A binder for this site on Cytochrome B from Halobacteria has to cope with mixed chemistry. Loops rich in cysteine and histidine lie beside short stretches of helix, and they present aromatic rings, polar side chains and backbone groups close together. The problem is to cover the nonpolar surface while still giving partners to any polar groups that lose their water.

The target sequence was: MSDSDKYPADSGRRRFVKGVVGGATLAGVGTTGAAAINSATSSTGTGGGPTQAYAIENTAGPAPRGMPQIPIEIDDEGYIRGVWPEVQTVTQNGVEVDLALTEDYQGTGVTYSQDWFQYCGVQTYEGLNPTYESDNYFRSDSGGYDWQSETYSSGDRLNVNDFDEYETWGNGIGRAGIGMPATGTWRSEGAENTMPIQVLRSTRIEEAAQDNEWLAASTDQGVIAWLNKCTHFCCVPGYKQAASSATFGGENGVYCQCHQSVYDPFSIVQTLFTALPRPSE

The starting design was a helical minibinder of 94 residues: DDDFEPETELEKEQYKAVLKSFKDNAKMFKHYEDYFKLPLEELGFNEKQVKKMLKVGKKYVKSGGNKKILKRLAKLYVKFFKEANPELYKLYKR

Computed backbone of the complex, before any changes:
């Protein structure tokens, strides 16, 4: 702590940049337990417990881990949706509860569950209810990028064909042509609380998916998505949005203005954390 | 004595982002107070600053989202964070 700049501007740094250890984080919880087992035994709510997720990597600042990836599908008309895990009924302490859990996502061996998103209060959102009725499309918000405001009204479904400048876009921040972003919501139509998401179309993701089984199954046409809540203080960060991002090494990634955490959307890693359970009735 | 105003571009960016976070996550803070407290301690806030943040935060939640209290909460946060992390603000001059 005393021997370093606390939040150095270096996108290649490990997420253990000093300054925050064991906060609202997994850093103080060293469990690699079976998240599904812990979730099944919780008496206070649905889901929760030790969780292993794929995430865009935190590379700088105080965030304890990356932001969880949302596997996507693109329909025949080009509209992008997040894949919701399979809804299953399980028994927890003699009570049947619904959980969203895909034990082997498309043959990858990855367990994909709602627990990936159960942090920062999102576990209480309507969209995290396993049976929340949604078409799962990502929908544009009104406060995203200029190109987004020019293309969509709030609530319009995002379409991959509208990301047509992904090879040149840069917003005047960092390196142009490494990806074209949108911000939006998922599983939030008619909901009081909205799940903030970010989508990125990038040739880097398309190329990485050729050599990575998980990315091949969870991305399409260079499109990757994540739940856009910083794992440190639950702020909503942004890809190439804030002027200060370059000073803190965030100009080519996702930068959180609250505490200058940086995430690399081109580095998808597994991370461990303790998911918070959904409140019970 | 708590008349801090964000002045630099960095302070203003942080203020806006923190204000939005307090607003968006008020329900979490209502139910998980210790979840909020621990990150403040890890960010280098001293005991007096933590107590002040929790007091104003509780007042904000109890008020049902009073905008004046929200702005005060966010300003206090940036002030205390800057006091705890002054070298960070030397990195960006705008």
């Amino acid at each position: 702590m005393s021997d370093s700049d606390k939040y150095p501007a270096d996108s290649g740094r490990r997420r253990f940049v000093k300054g925050v250890v064991g906060g609202a984080t997994l850093a103080g919880v060293g469990t690699t337990g079976a998240a599904a087992i812990n979730s099944a035994t919780s008496s206070t709510g649905t889901g929760g417990g030790p969780t292993q997720a794929y995430a865009i990597e935190n590379t700088a600042g105080p965030a304890p881990r990356g932001m969880p990836q949302i596997p996507i599908e693109i329909d025949d008309e080009g509209y992008i949706r997040g894949v919701w895990p399979e809804v299953q009924t399980v028994t927890q302490n003699g009570v049947e509860v619904d959980l969203a859990l895909t034990e082997d996502y498309q043959g990858t061996g990855v367990t994909y569950s709602q627990d990936w998103f159960q942090y920062c209060g999102v576990q209480t959102y309507e969209g995290l209810n396993p049976t929340y009725e949604s078409d799962n499309y990502f929908r544009s918000d009104s406060g995203g990028y200029d190109w987004q405001s020019e293309t969509y009204s709030s609530g319009d479904r995002l379409n991959v064909n509208d990301f047509d400048e992904y090879e040149t876009w840069g917003n005047g921040i960092g390196r142009a042509g490494i990806g074209m972003p949108a911000t939006g919501t998922w599983r939030s139509e008619g909901a009081e609380n909205t799940m903030p998401i970010q989508v990125l179309r990038s040739t880097r993701i398309e190329e990485a998916a050729q050599d990575n089984e998980w990315l091949a199954a969870s991305t399409d046409q260079g499109v990757i998505a994540w739940l856009n809540k910083c794992t440190h203080f639950c702020c909503v960060p942004g890809y190439k949005q804030a002027a200060s991002s370059a000073t803190f090494g965030g100009e080519n990634g996702v930068y959180c203005q609250c505490h200058q955490s940086v995430y690399d959307p081109f580095s998808i890693v597994q991370t461990l954390f303790t998911a918070l359970p959904r409140p019970s009735e | 004595d708590d008349d801090f105003e964000p002045e630099t571009e960095l302070e203003k960016e942080q203020y806006k982002a923190v204000l939005k976070s307090f607003k968006d996550n008020a329900k979490m803070f209502k139910h998980y107070e210790d979840y909020f407290k621990l990150p403040l301690e890890e960010l280098g806030f001293n005991e007096k600053q933590v107590k002040k943040m929790l007091k104003v935060g509780k007042k904000y939640v109890k008020s049902g989202g009073n905008k004046k209290i929200l702005k005060r909460l966010a300003k206090l946060y940036v002030k205390f964070f800057k006091e705890a992390n002054p070298e960070l603000y030397k990195l960006y001059k705008r």

All structures and outcomes described here were predicted by a model, and none was checked by experiment. At each step a script made a mutation in the template, meaning the best design up to that point. In the starting complex, the binder's first helix lay along the target's loops, with further contacts from the second, fourth and fifth helices and the tail.

The first step changed methionine 28 to phenylalanine, in the first helix, and gave a predicted gain. The methionine had rested against Cys120, Gly121 and Cys234 of the target. With a shift in the binder's position, the ring kept those neighbours and also reached the target's Leu276. A broad, rigid side chain probably bridged these separate loops better than a flexible one. The Phe28 design became the template.

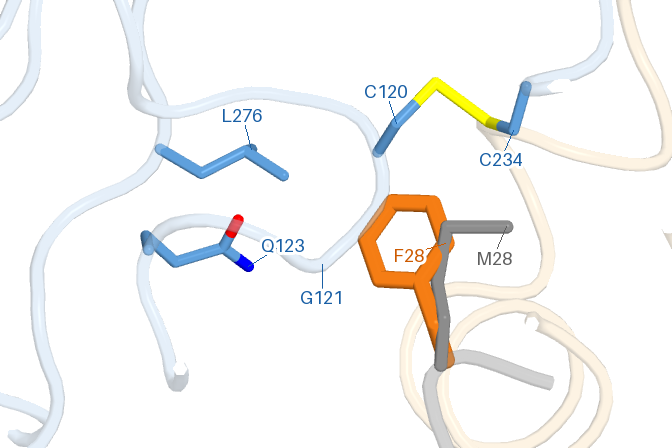
Methionine 28 to phenylalanine, with the old side chain in gray, the new one in orange, and target residues Cys120, Gly121, Gln123, Cys234 and Leu276 in blue. Dashes in these pictures mark polar contacts in a single prediction; the description keeps to bonds found in a majority of the models.

Changing phenylalanine 22 to serine, in the same helix, made the design far less likely to bind, by the model. Phe22 had lain against the target's Phe233, and the variant could not be placed on the target with confidence. A small hydroxyl side chain presumably could not replace the contact between the rings, and Phe22 stayed.

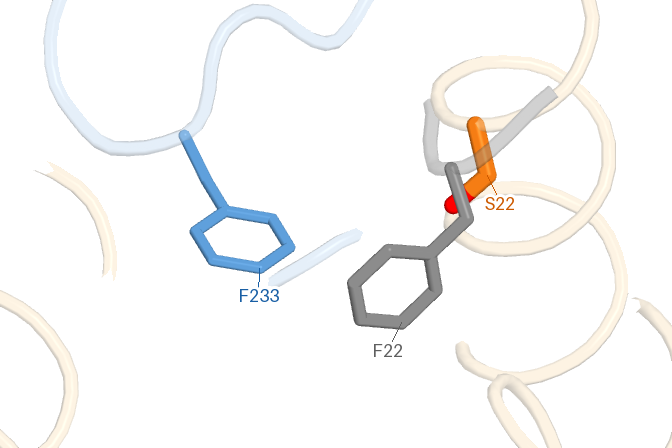
Phenylalanine 22 to serine, with the variant superimposed on the template's pose beside target Phe233.

In the second helix, proline 39 to serine was predicted to be helpful. The proline had only grazed the target's His232, and the serine only grazed its Ala24, so the local contacts explained little. The pose shifted, bringing the binder's Ser21 against target Phe233 and taking its Leu88 away from target Tyr7. Removing proline's backbone constraint may have let the helix settle differently. Ser39 was carried forward alongside Phe28.

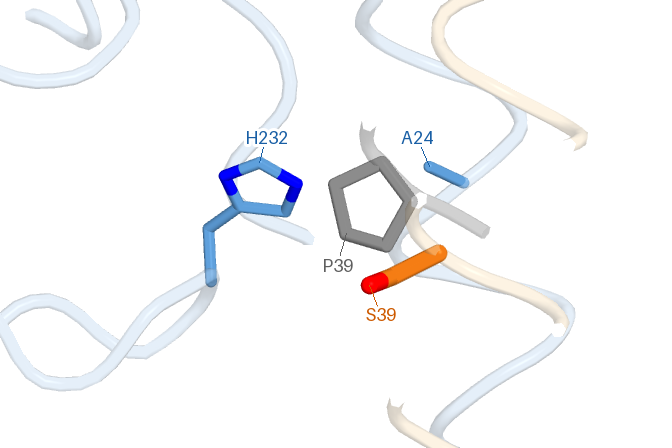
Proline 39 to serine, shown with Ala24 and His232 of the target.

The next step, serine 21 to proline in the first helix, produced a large predicted loss. Ser21 had donated a hydrogen bond to the backbone of target Phe233 and fitted against both that residue and Cys235. No reliable arrangement of the complex emerged with proline, which lacks the hydroxyl and may also have distorted the helix. The template was unchanged.

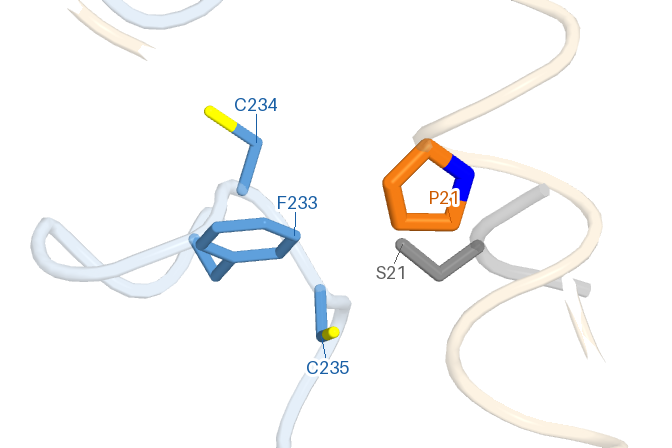
Serine 21 to proline, next to target residues Phe233, Cys234 and Cys235.

A turn earlier in that helix, valine 18 to tryptophan was predicted to be very harmful. Valine had touched the target's Cys258, whereas tryptophan reached Phe233 and His259 as well. The binder moved, however, and its Asn25 no longer nestled against target Cys234, although its Leu88 regained target Tyr7. The bulky indole may have made its new contacts at the expense of the fit along the rest of the helix. Val18 was retained.

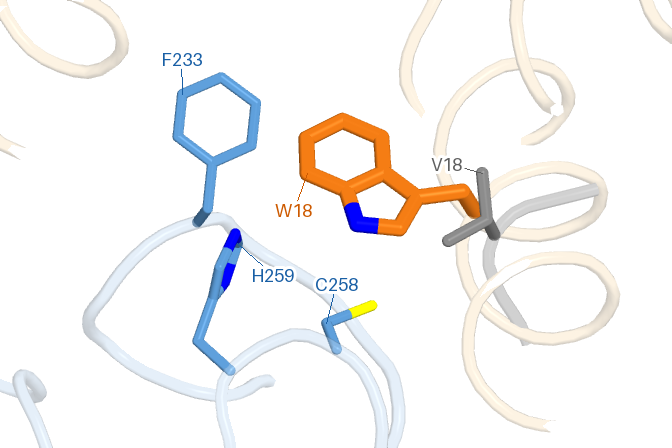
Valine 18 to tryptophan, among the target's Phe233, Cys258 and His259.

Mutating phenylalanine 28 to valine brought a large predicted loss. Where the ring had spanned the target's Cys120, Gly121, Cys234 and Leu276, valine merely brushed Cys120 and Gly121. In the altered pose, the binder's Phe29 also parted from Cys234. Valine seemed too short for this gap, and its branched shape is generally less suited to a helix. The template kept Phe28.

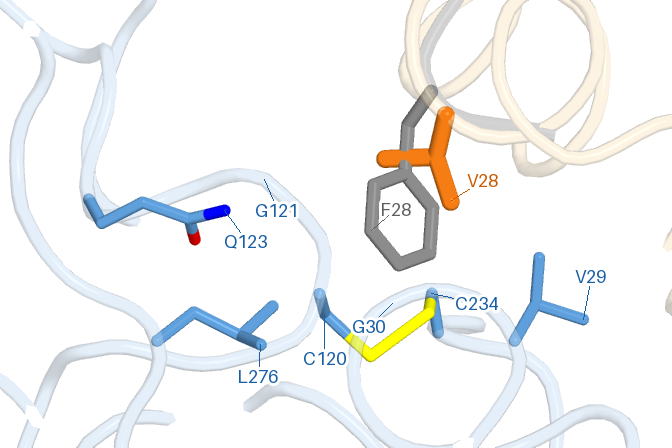
Phenylalanine 28 to valine, with nearby target residues including Cys120, Gly121, Cys234 and Leu276.

At the binder's C terminus, arginine 94 to valine was predicted to be harmless, with no real gain either. Neither side chain made a lasting contact with the target, which probably explained why losing the positive charge mattered so little. The mutation was not adopted.

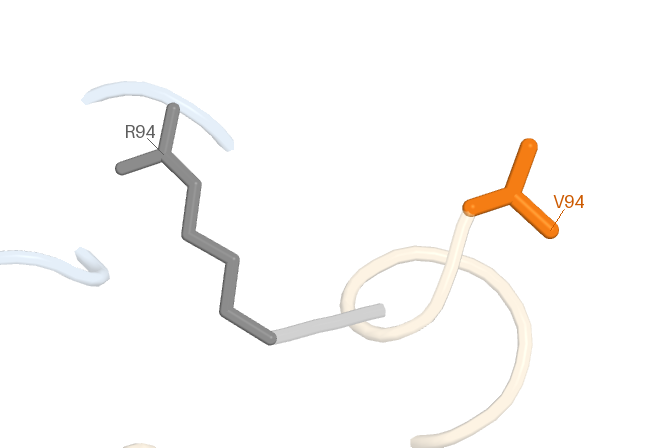
Arginine 94 to valine, with the old binder overlaid on the new pose and no target residue near enough to draw.

With phenylalanine 22 changed to arginine, the model found binding much less likely. As with serine, it gave no dependable placement for the binder. Arginine has plenty of length, but it is charged and flexible, so the two results together suggested that target Phe233 needed a nonpolar, perhaps aromatic, partner here. Phe22 remained in the template.

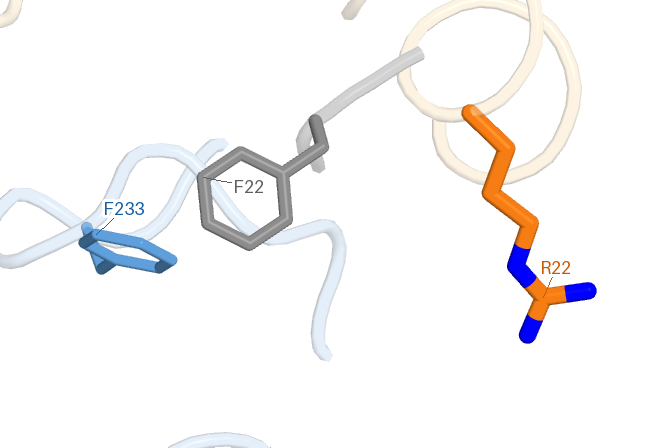
Phenylalanine 22 to arginine, with the variant laid over the template's pose near target Phe233.

Taking phenylalanine 29 to glycine, in the first helix, led to a predicted loss. The ring had covered the target's Phe233 and Cys234, while glycine held no steady contact. As the binder shifted, its Asn25 lost its packing against Cys234, and its Phe28 came away from target Cys120 and Cys234. Phe29 may therefore have helped to seat its neighbours, though glycine could also have loosened the helix. The variant was set aside.

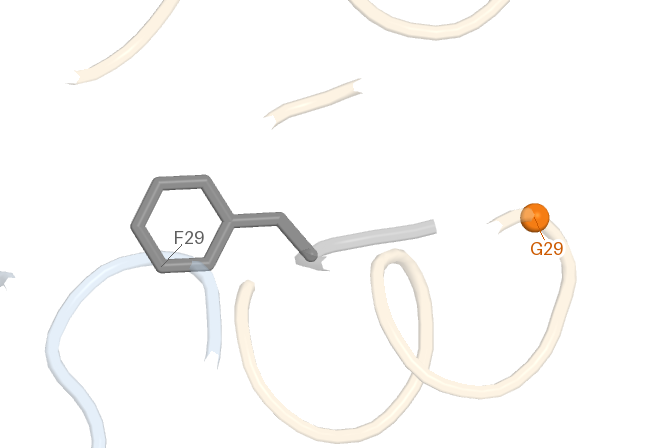
Phenylalanine 29 to glycine, with the old binder superimposed on the new pose and no target residue within drawing range.

In the fourth helix, phenylalanine 81 to serine was predicted to do considerable harm. Phe81 had leaned on the target's Val21 and His259, linking a helix to a loop, and serine engaged neither. With no accompanying change seen elsewhere in the interface, the loss of this packing was the simplest explanation. Phe81 was kept.

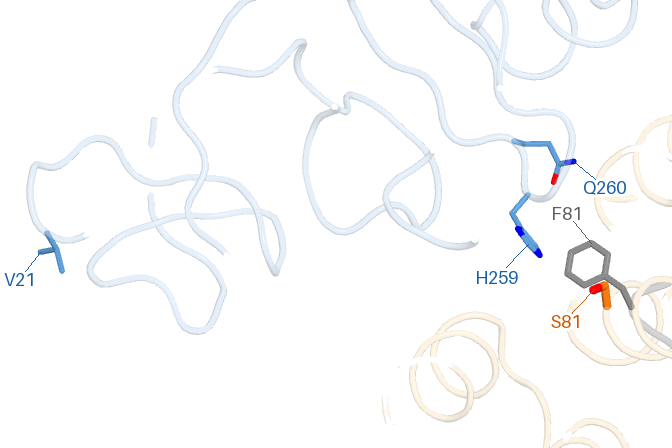
Phenylalanine 81 to serine, shown with target Val21, His259 and Gln260.

Shortening glutamine 14 to serine, in the first helix, left the design far less likely to bind in the model. Glutamine had hydrogen-bonded to the backbone of target Cys258, and serine bonded to that of Gln257 instead. The pose changed: binder Ala17 met target Cys258, and binder Tyr92 exchanged target Ser244 for Pro8. Glutamine's reach may have mattered because it allowed a backbone bond without displacing the helix. The template stood as before.

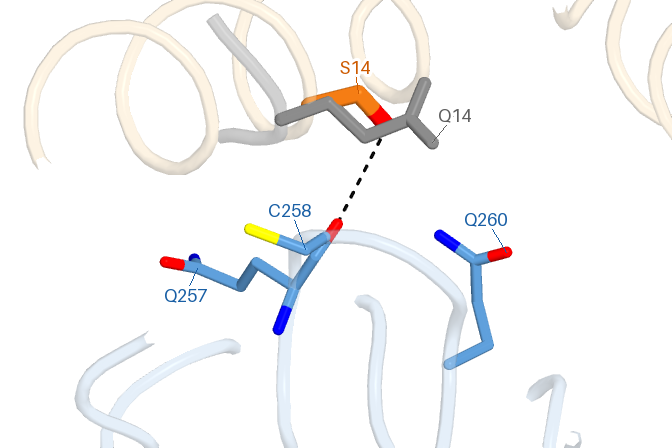
Glutamine 14 to serine, beside Gln257, Cys258 and Gln260 of the target.

The step from phenylalanine 28 to leucine was a large predicted loss. Of the ring's target partners, leucine held only Cys120. The binder shifted, its Ser21 and Phe29 lost their packing against target Phe233, and its Asn25 lost that against Cys234. Leucine is hydrophobic and comfortable in helices, so the missing qualities were probably the ring's reach and flat face. Phe28 stayed.

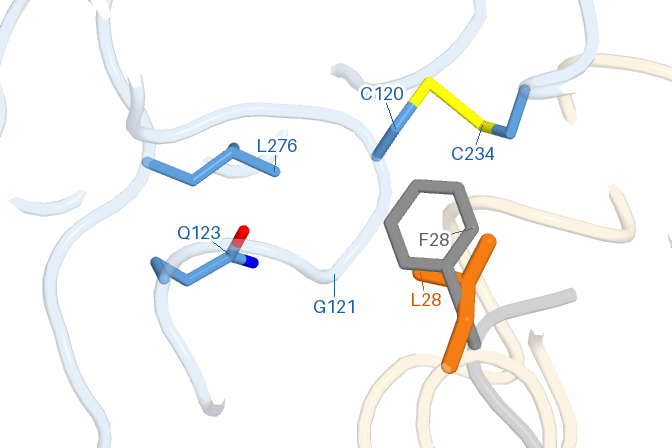
Phenylalanine 28 to leucine, surrounded by target Cys120, Gly121, Gln123, Cys234 and Leu276.

Changing aspartate 34 to glutamate, in the second helix, made no appreciable difference to predicted binding. The pose moved, but neither acid was in steady contact with the target, and an extra methylene with the same charge apparently offered nothing. The template retained Asp34.

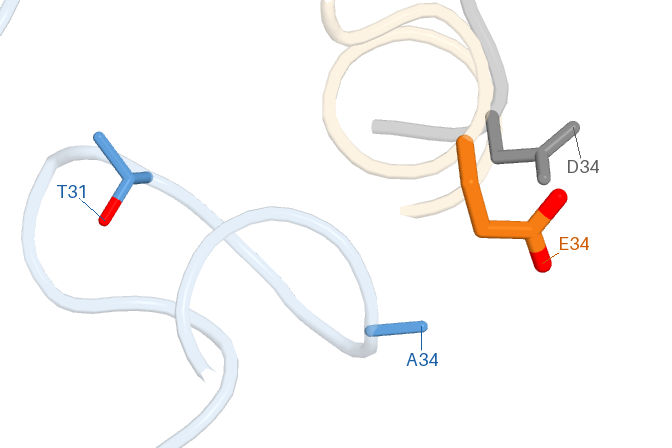
Aspartate 34 to glutamate, with the target's Thr31 and Ala34.

Back in the first helix, serine 21 to glutamate was predicted to be severely harmful. The serine had sat close against target Phe233 and Cys235, bonded to the former's backbone, and the model could not settle on a position for the variant. Glutamate suits helices, so helix distortion was unlikely to account for both this result and the proline one. Both mutations removed a small hydrogen-bond donor, and glutamate added bulk and charge. Ser21 was preserved.

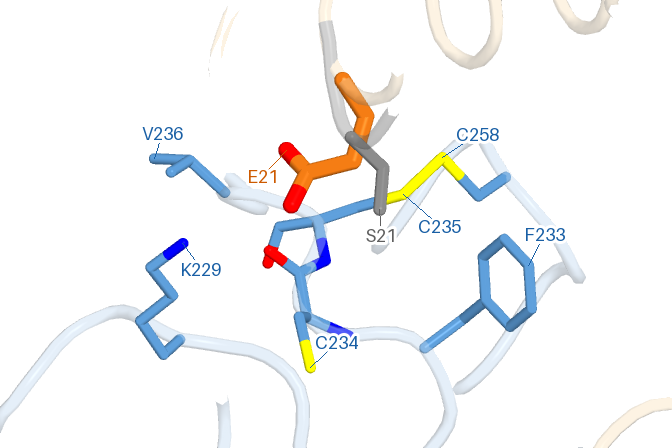
Serine 21 to glutamate, with target Lys229, Phe233, Cys234, Cys235, Val236 and Cys258.

Mutating phenylalanine 29 to leucine made binding less likely, by the model. Leucine maintained neither of the ring's contacts, with target Phe233 or Cys234, and the interface rearranged. The binder's Glu13 gained a hydrogen bond to target Gln257, its Gln14 switched from the Cys258 backbone to Gln260, and its Ala17 reached Cys258. Meanwhile binder Asn25 and Tyr92 lost their packing against target Cys234 and Ser244, respectively. The new contacts apparently did not compensate, and the mutation was dropped.

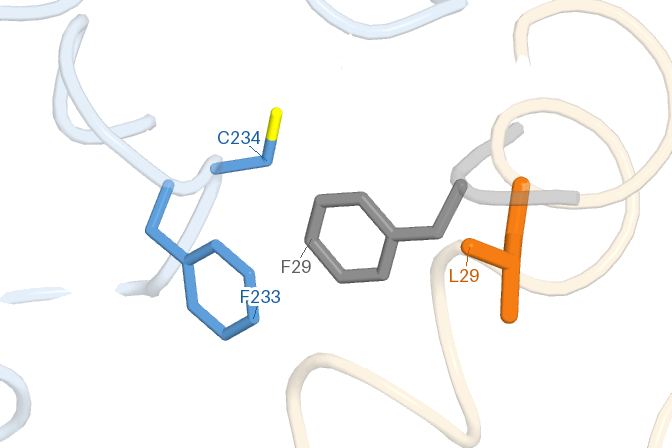
Phenylalanine 29 to leucine, near Phe233 and Cys234 of the target.

At the same position, phenylalanine 29 to methionine gave a predicted loss. In a shifted pose, methionine still touched target Phe233 but not Cys234. Glycine and leucine had also lost Cys234, which suggested that the ring's value lay in covering both residues at once. The template kept Phe29.

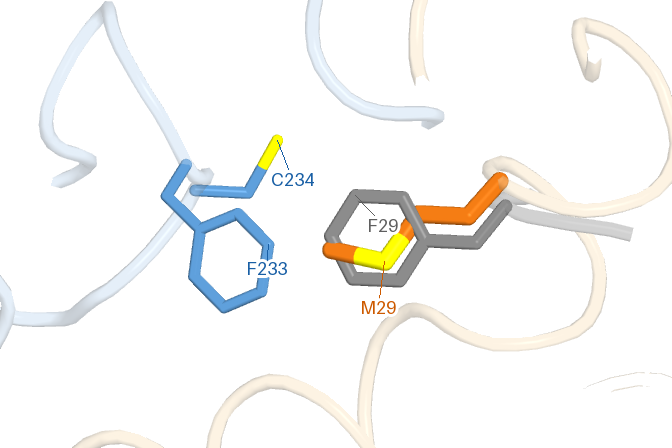
Phenylalanine 29 to methionine, shown with target Phe233 and Cys234.

Returning phenylalanine 28 to methionine, now with Ser39 present, was predicted to be harmful. Methionine held the target's Cys120 and Cys234 but not Gly121 or Leu276. As the binder moved, its Asn25, Tyr32 and Tyr92 lost their packing against target Cys234, Leu276 and Phe248, respectively. The penalty was smaller than for valine or leucine, perhaps because methionine could still stretch to Cys234. Phe28 was retained.

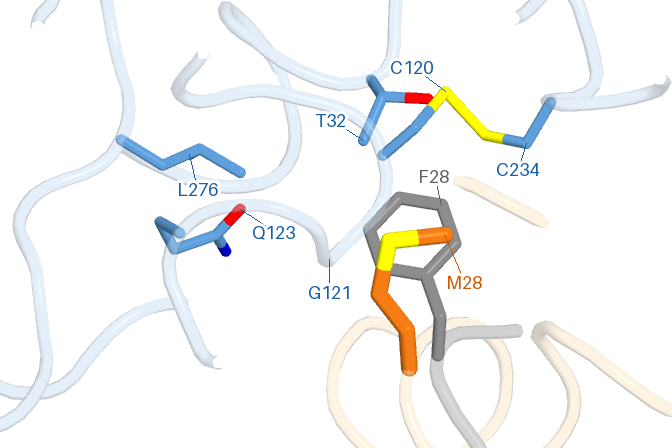
Phenylalanine 28 to methionine, with target residues including Cys120, Gly121, Cys234 and Leu276.

The best design overall carried methionine 28 to phenylalanine and proline 39 to serine. By the model it was far more likely to bind than the starting design, and its interface was predicted with confidence.

Its sequence was: DDDFEPETELEKEQYKAVLKSFKDNAKFFKHYEDYFKLSLEELGFNEKQVKKMLKVGKKYVKSGGNKKILKRLAKLYVKFFKEANPELYKLYKR

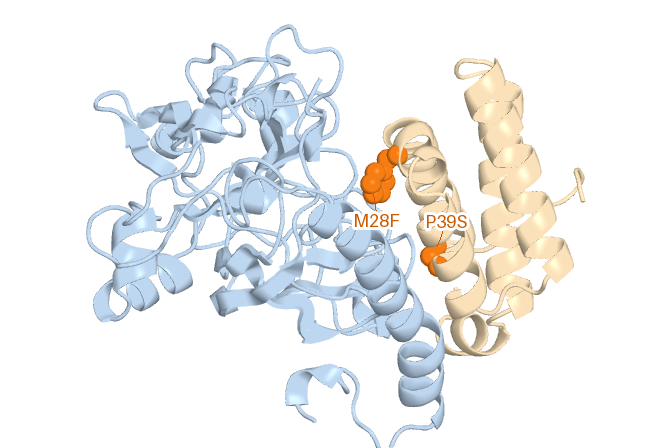
The whole final complex, with the target in pale blue, the binder in pale orange, and the side chains that differ from the start as orange spheres.

Taken together, the predictions favored a binder that laid aromatic rings over the target's loops. Phenylalanine was preferred to every alternative tried at binder position 22, against Phe233; at 29, across Phe233 and Cys234; at 28, from Cys120 and Gly121 to Cys234 and Leu276; and at 81, against Val21 and His259. Along the first helix they favored a compact valine at 18 and polar side chains of suitable length to meet the target's backbone, namely a small serine at 21 and a longer glutamine at 14. Serine was preferred to proline at 39, possibly for conformational reasons. The binder's Glu13, Asn25, Tyr35 and Tyr77 supplied further modelled hydrogen bonds but were never varied, while positions 34 and 94 tolerated the mutations tried.

The changes to avoid, by these predictions, were replacing the interface rings with small, aliphatic or charged side chains, putting proline or glutamate at 21, shortening Gln14, and crowding position 18 with a large ring, even one that touched more of the target.